# Recognition of 5-hydroxyisourate hydrolase by a helical minibinder

The target was 5-hydroxyisourate hydrolase from Glomeromycetes, an enzyme of uric acid breakdown. Its binding site comprised a patch of strands, an adjoining loop and the C-terminal tail.

Target sequence: MSTSRGPITCHVLDSSRGMPGKNIQVRLELREYSDNFDEQTETWKVVGQTYTNDDGRCPNLVSSDYKITLNNNSNANAIFRITFYTSKYFNELGQKSFYPYVQVIFEITDPNQHYHVPLLISPFSYTTYRGS

The 85-residue starting binder: SREKAGAALRLFKLLFYLLADEKDQERRNAVRDFAHSFYEEWKASEFWGLIEGAAKQFIKNVRKYVAGKLSKEEFKAWIDEMMAQ

Here is the predicted structure of the unmutated complex.
Amino acid sequence: MSTSRGPITCHVLDSSRGMPGKNIQVRLELREYSDNFDEQTETWKVVGQTYTNDDGRCPNLVSSDYKITLNNNSNANAIFRITFYTSKYFNELGQKSFYPYVQVIFEITDPNQHYHVPLLISPFSYTTYRGS
Amino acid sequence: SREKAGAALRLFKLLFYLLADEKDQERRNAVRDFAHSFYEEWKASEFWGLIEGAAKQFIKNVRKYVAGKLSKEEFKAWIDEMMAQ
């Protein structure tokens, strides 16, 4: 089991209750290269989708054998977007979130590292950082 | 108000585990800064009187841990004792 996690993982914590954010839908997307390098028309390919477990984690957001692909230098880094469907989570607790969902966009320059994205949520705020 | 105080106390434990999982000083500093931000929210809350002593000790332990003056095991022991009350 020590090698069962993918190279991109996340962890959701509900700061308003001091509890893991469990059973939250999470979608990981890779930004696609377009013929027209127009950032205003960027498109995204879904590369993983799952739900947080009882600890609020997604160890297999992508499979453990998923390969992060770059264009062979820092000028062609991979850009990912994680979408956390937090509104449904709070609605089921009888709370209304200010955010219909939360998106975190990040850039990977070294495909050989593990990338972890913790997210602390409440109905009125969220905080993220690059974890280990 | 008692519910909110309970949520804050449970958050000490979650923040400890975030802090303990981080492998470098920069990430530990980020979690410390989150803990300070929550501390300021708690101080302004209507439930502050229910958690003040524990919250003050928690922040002290976060600072000691990041400074290398409190071990992970000692901090966890304090968390476990605090949660048992």
């Amino acid at each position: 089991m020590s090698t069962s996690r993918g190279p991109i993982t996340c962890h959701v914590l509900d700061s308003s209750r001091g509890m893991p954010g469990k059973n939250i839908q999470v979608r990981l997307e890779l930004r696609e290269y377009s013929d027209n390098f127009d950032e205003q028309t960027e498109t995204w390919k879904v590369v993983g989708q799952t739900y947080t477990n009882d600890d609020g984690r997604c160890p297999n957001l992508v499979s453990s054998d998923y390969k992060i692909t770059l264009n062979n230098n820092s000028n062609a880094n991979a850009i990912f977007r994680i979408t956390f469907y937090t509104s449904k989570y709070f609605n089921e607790l009888g709370q209304k979130s200010f955010y219909p969902y939360v998106q975190v966009i990040f850039e990977i320059t070294d495909p050989n590292q593990h990338y972890h994205v913790p997210l602390l949520i409440s109905p009125f705020s969220y905080t993220t950082y690059r974890g280990s | 108000s008692r519910e909110k105080a309970g949520a804050a106390l449970r958050l000490f434990k979650l923040l400890f585990y975030l802090l303990a999982d981080e492998k470098d000083q920069e990430r530990r500093n980020a979690v410390r800064d989150f803990a300070h931000s929550f501390y300021e929210e708690w101080k302004a809350s209507e439930f502050w009187g229910l958690i003040e002593g524990a919250a003050k000790q928690f922040i002290k332990n976060v600072r000691k841990y990041v400074a290398g003056k409190l071990s992970k095991e000692e901090f966890k022991a304090w968390i476990d004792e605090m949660m048992a009350q």

Structures and outcomes here came from computed predictions, not measured affinities. All mutations were in the binder, and each variant was made from, and compared with, the best design so far.

## The two helices and their connecting loop

The first variant combined p.Arg10Asn and p.Phe34Trp. Arg10, in helix 1, had hydrogen-bonded to the backbone of target Arg17; Phe34, in helix 2, had rested on target Thr127 and Tyr129. The pair was predicted to be a large setback. No reliable pose emerged, perhaps because asparagine lacked reach or tryptophan needed more room.

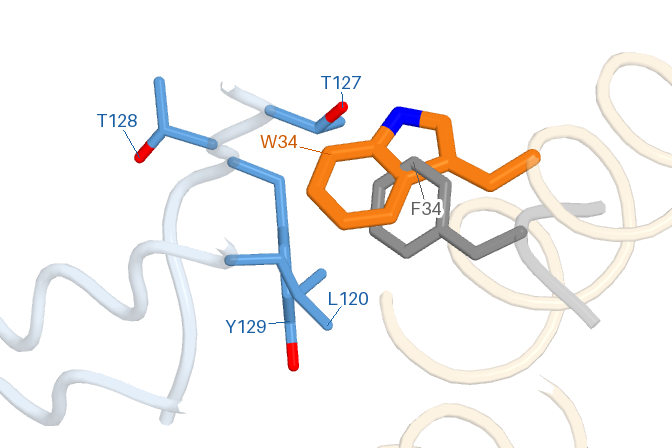
Mutation p.Phe34Trp near target Thr127 and Tyr129, with the old side chain gray, the new one orange and target residues blue. Here and below, any dashes link polar atoms that lie close in one sampled model; only those that persist from model to model count as bonds in the text.

Next, p.Asp21Leu replaced helix 1's salt-bridge partner for target Arg57, while p.Phe34Tyr altered the ring beside target Tyr129. The predicted binding outlook was negative. Placement was uncertain, but losing a charge pair or burying a hydroxyl could have been costly.

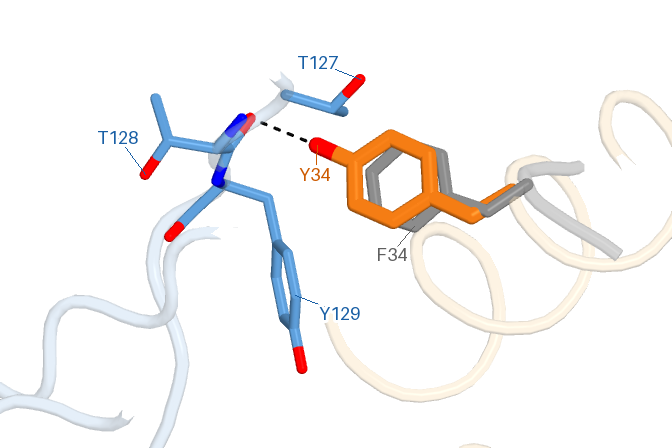
Mutation p.Phe34Tyr beside target Thr127 and Tyr129.

Mutations p.Ala7Gln and p.Glu22Arg changed an alanine touching target Arg17 and a loop glutamate hydrogen-bonded to target Tyr129 and Ser132. They rendered the modelled binder less sticky. The new contacts were unresolved, though arginine could hardly have replaced glutamate as a hydrogen-bond acceptor.

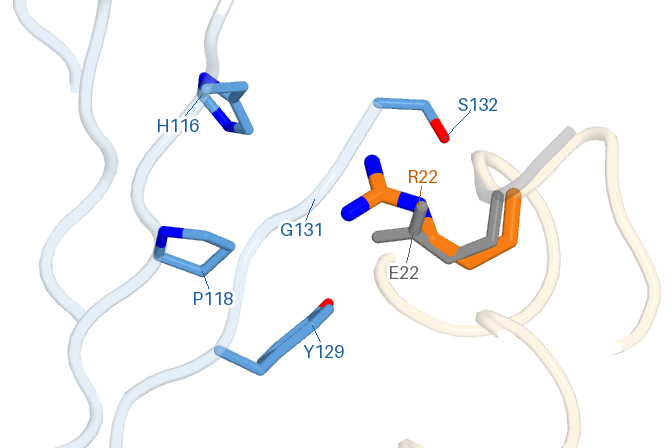
Mutation p.Glu22Arg, laid onto the earlier pose, near target Tyr129 and Ser132.

Mutations p.Leu18Ala and p.Val31Ala shortened side chains lying against target Leu13 and Tyr129, respectively. Once they were made, the binder was expected to bind far more loosely. It had no dependable pose, plausibly because too little nonpolar surface remained.

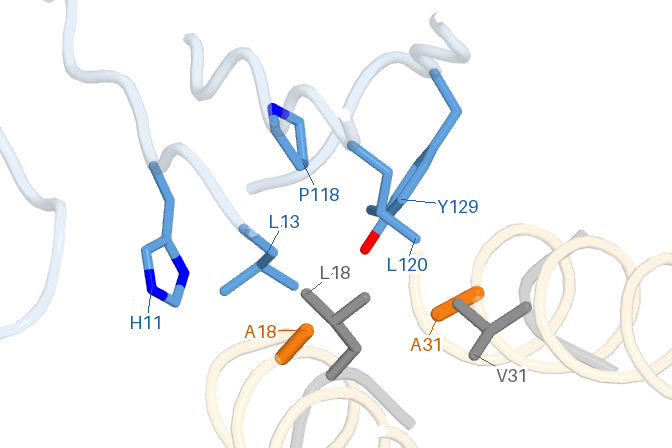
Mutations p.Leu18Ala and p.Val31Ala near target Leu13 and Tyr129.

Mutation p.Glu22Ser shortened the loop's link to the target tail, and p.Phe38Asp replaced a ring touching target Ser15 and Leu120. The result was a much looser predicted binder. Its position was unclear; serine may have fallen short, or aspartate put charge against a nonpolar surface.

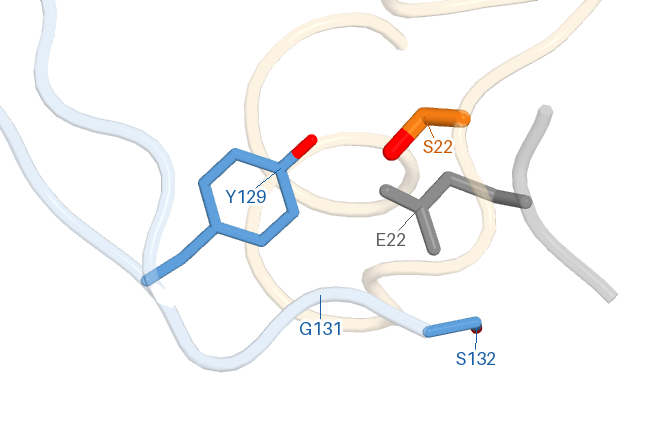
Mutation p.Glu22Ser, laid onto the earlier pose, near target Tyr129 and Ser132.

Mutations p.Leu18Met and p.Glu22Trp changed the residues meeting target Leu13 and the tail, respectively. Computed affinity was greatly diminished. No convincing complex formed, possibly reflecting the lost carboxylate or methionine's greater flexibility.

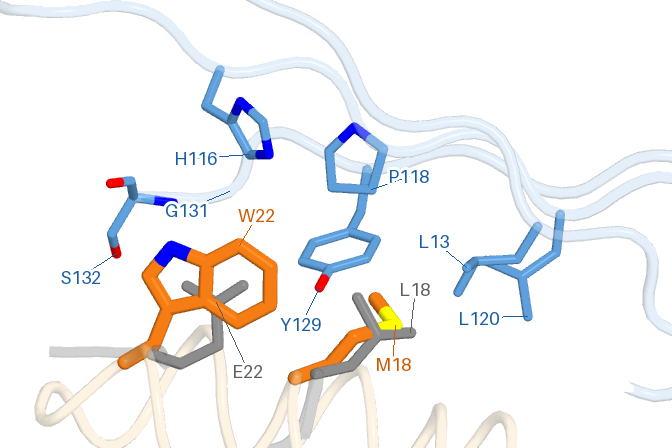
Mutations p.Leu18Met and p.Glu22Trp, laid onto the earlier pose, near target Leu13 and Tyr129.

## Around target Arg130 and Gly18

Mutations p.Arg10Tyr and p.Arg27Ser replaced arginines bonded to the backbones of target Arg17 and Arg130, respectively. Together they were a predicted setback. Ser27 kept its bond, and binder Asp24 gained a backbone bond to target Ser132. Tyr10 touched only target Gly18, so its lost hydrogen bond was a plausible cause.

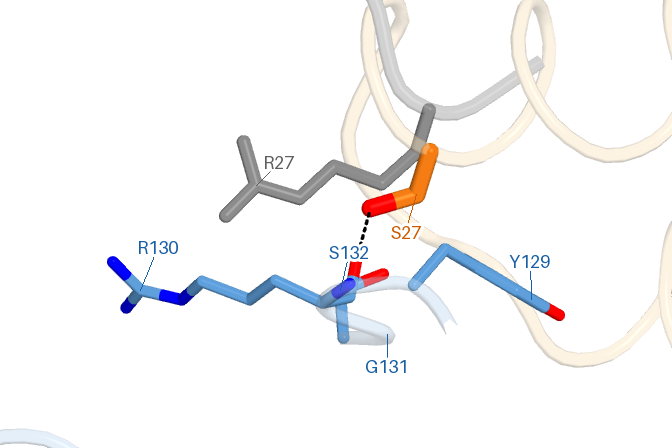
Mutation p.Arg27Ser beside target Arg130 and Gly131.

Mutations p.Ala7Thr and p.Arg27Trp altered a contact with target Arg17 and helix 2's contact with target Arg130 and Gly131. The computed outlook for binding was unfavorable. Without a trustworthy pose, crowding by either new side chain remained conjecture.

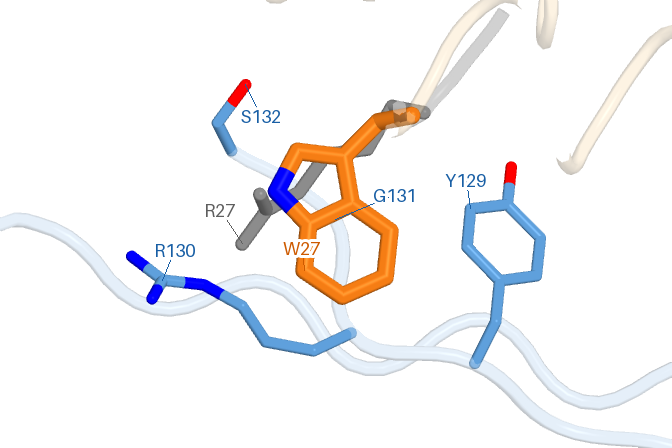
Mutation p.Arg27Trp beside target Arg130 and Gly131.

Also in helix 2, p.Arg27Gln and p.Val31Leu changed neighbors of target Arg130 and Tyr129. They left the binder less sticky in the prediction. The geometry was unsettled, though leucine may have fitted less well than the compact valine.

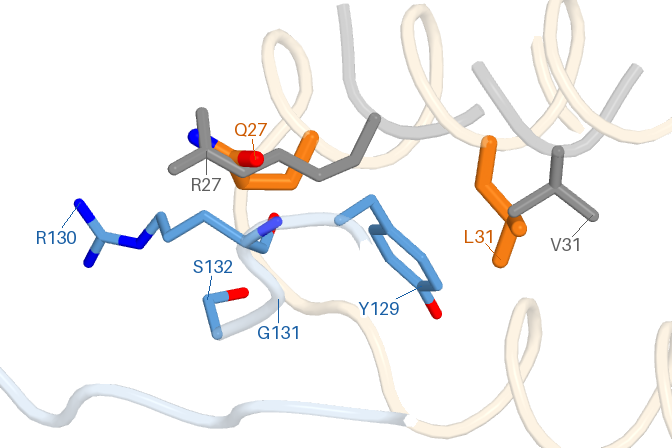
Mutations p.Arg27Gln and p.Val31Leu near target Tyr129 and Arg130.

Mutation p.Leu14Phe enlarged a helix 1 residue nestled among target Leu13, Gly18 and Met19. With it in place, the binder was predicted to hold far more loosely. No credible pose was found, suggesting that a rigid ring could not occupy leucine's space.

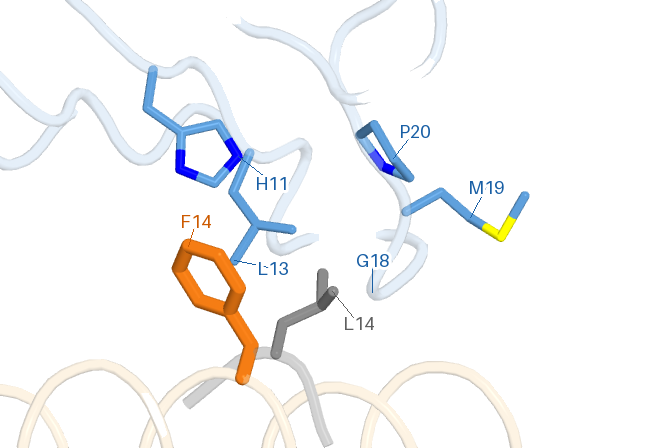
Mutation p.Leu14Phe among target Leu13, Gly18 and Met19.

Alone, p.Arg27Ser removed a positive side chain lying against the likewise positive target Arg130. The result was a tighter predicted binder, which became the best design so far. Ser27 still bonded to the backbone of target Arg130, although binder Arg10 lost contact with target Met19. Reduced repulsion may have helped in this background.

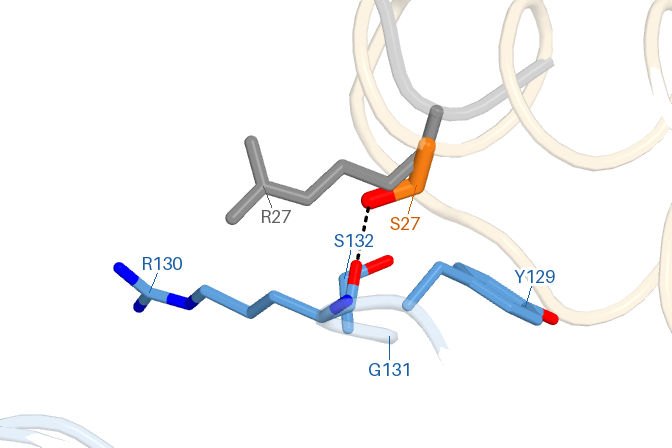
Mutation p.Arg27Ser near target Arg130, Gly131 and Ser132.

## The surface around target Leu120 and Tyr129

Mutation p.Leu15Met changed a residue that grazed target Leu120, and p.Glu22Phe removed the carboxylate bonded to target Tyr129 and Ser132. Predicted affinity fell sharply. The binder could not be placed reliably; phenylalanine's inability to make those bonds offered one explanation.

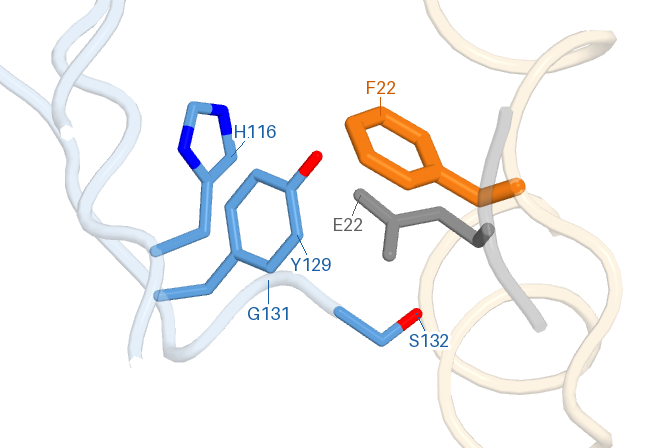
Mutation p.Glu22Phe, laid onto the earlier pose, near target Tyr129 and Ser132.

Mutations p.Ser27Arg and p.Phe34Ile replaced the serine bonded to target Arg130 and the ring against target Thr127 and Tyr129. The pair was a predicted improvement and was carried forward. Arg27 bonded to the backbones of target Arg130 and Gly131 despite the like charge, Ile34 kept the ring's partners, and binder Leu18 reached target Leu120. The smaller isoleucine may have let the helices settle closer, though its effect was not isolated.

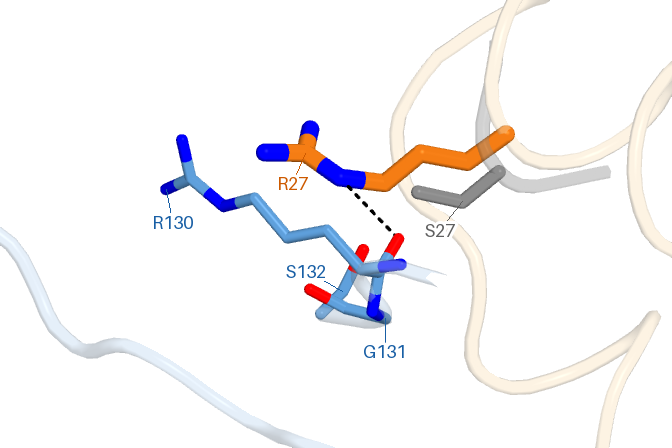
Mutation p.Ser27Arg beside target Arg130 and Gly131.

Mutations p.Ala7Gln and p.Glu22Tyr again altered the contacts with target Arg17 and the tail. The predicted binding outlook was strongly negative. The pose changed: Tyr22 bonded to the backbones of target Ser15 and Gly18, while Gln7 brushed target Tyr129. The glutamate or the small alanine had presumably helped set the orientation.

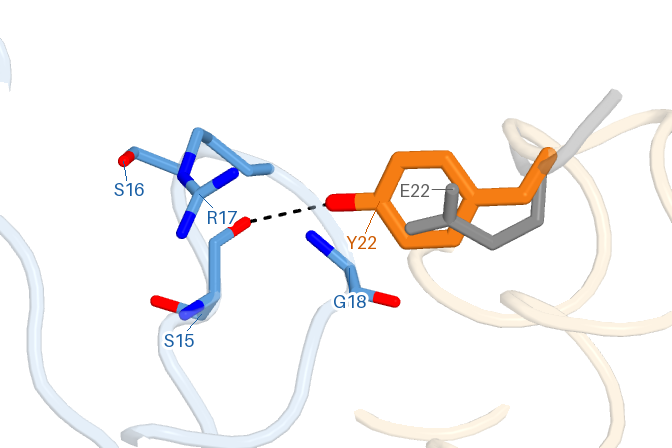
Mutation p.Glu22Tyr near target Ser15 and Gly18, with the old binder laid onto the new pose.

Mutation p.Ile34His replaced the aliphatic side chain against target Thr127 and Tyr129. It rendered the modelled binder far less sticky. His34 touched the same residues, so the contacts alone gave no explanation; stripping water from its polar ring may have been costly.

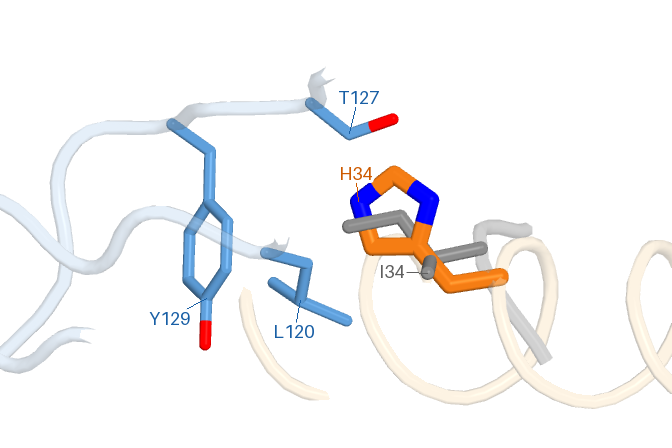
Mutation p.Ile34His near target Leu120, Thr127 and Tyr129.

## Helix 1 and the rim of the site

Mutation p.Tyr17Glu changed a residue without lasting target contact, while p.Asp21Glu lengthened the partner of target Arg57. Once both were introduced, the binder was expected to bind more tightly, and it became the best design so far. Glu21 kept the salt bridge, and Glu17 found no regular partner. Longer reach or added negative charge may have helped.

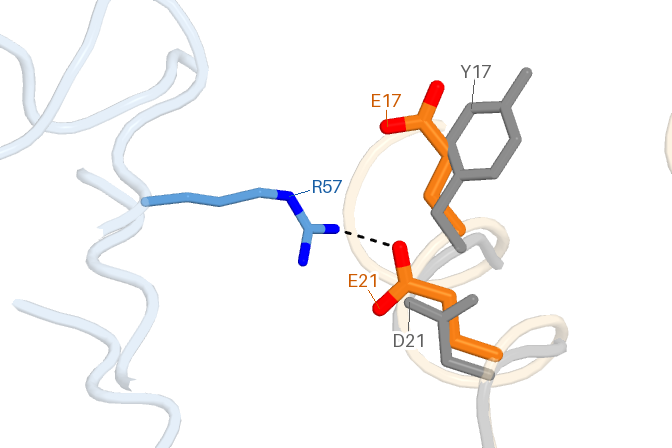
Mutations p.Tyr17Glu and p.Asp21Glu with target Arg57.

Mutations p.Arg10Gln and p.Glu21Trp replaced the partners of the target's Arg17 backbone and Arg57 side chain. The result was a much looser predicted binder. Gln10 touched only target Gly18, and Trp21 bonded to the backbone of target Ser132, apparently a poor exchange for the original polar interactions.

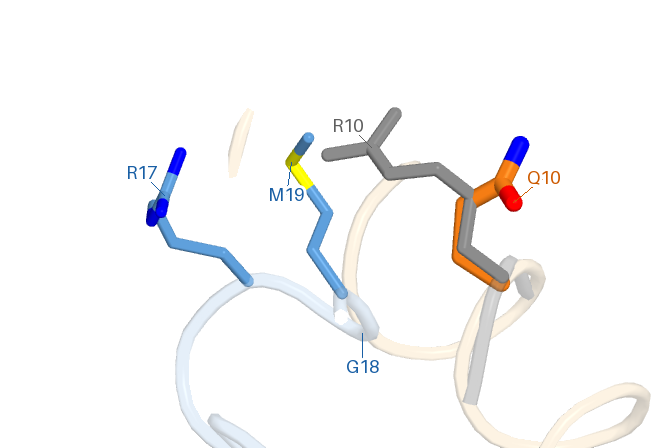
Mutation p.Arg10Gln near target Arg17, Gly18 and Met19.

Mutation p.Leu11Tyr enlarged the residue against target Ser15. Computed affinity was diminished. Tyr11 also reached target Gly18, and binder Ile34 met target Leu120, but binder Ala30 and Phe38 parted from target Tyr129 and Leu120, respectively. The added bulk may have shifted the seating of helix 2.

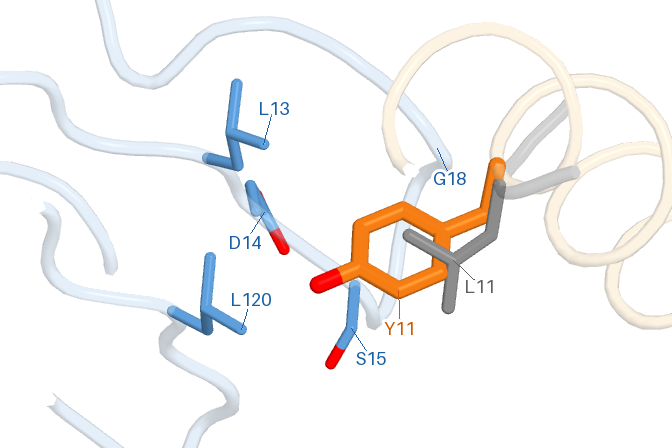
Mutation p.Leu11Tyr near target Ser15 and Gly18.

Mutations p.Gly6Lys and p.Arg27Ser changed a glycine with no persistent target partner and the arginine lying along target Arg130, Gly131 and Ser132. The pair was predicted to be a wash and was not retained. Lys6 remained unengaged, while Ser27 bonded to the backbone of target Arg130 and touched Gly131. Reduced repulsion may have balanced lost packing.

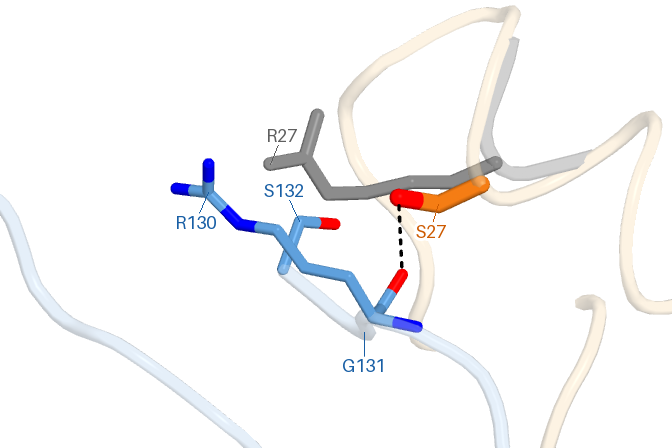
Mutation p.Arg27Ser alongside target Arg130, Gly131 and Ser132.

## The whole interface

The best design overall carried p.Tyr17Glu, p.Asp21Glu and p.Phe34Ile. Its interface was confidently modelled, and its predicted binding far surpassed that of the starting binder.

Its sequence: SREKAGAALRLFKLLFELLAEEKDQERRNAVRDIAHSFYEEWKASEFWGLIEGAAKQFIKNVRKYVAGKLSKEEFKAWIDEMMAQ

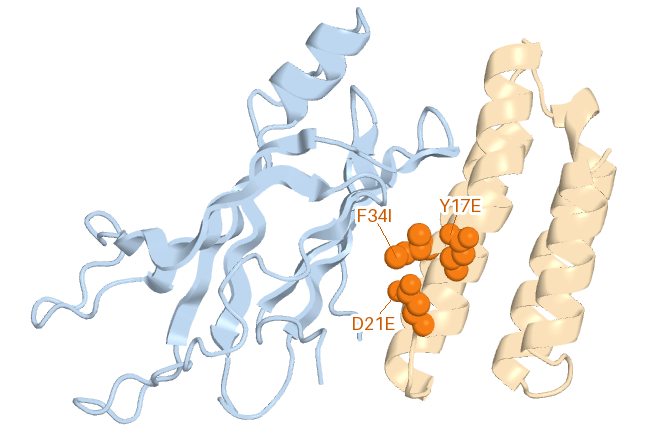
The whole complex, with the target pale blue, the binder pale orange and side chains differing from the start as orange spheres.

The predictions favored a closely fitted nonpolar center: binder Leu11, Leu14 and Leu18 around target Leu13 and Ser15, Val31 and Ile34 against target Tyr129, and Phe38 on target Leu120. Around it, they favored binder Arg10 bonded to the target loop's backbone, Glu22 bonded to the tail, and an acid at position 21 facing target Arg57, best as glutamate accompanied by Glu17. Binder position 27 accepted arginine or serine, both able to bond to the tail's backbone.

Single mutations argued against tyrosine at binder position 11, phenylalanine at 14 and histidine at 34. Every variant replacing Ala7, Arg10, Leu18, Glu22, Val31, Phe38 or the acid at 21 with another kind of residue also had weaker predicted binding, although those mutations always came in pairs.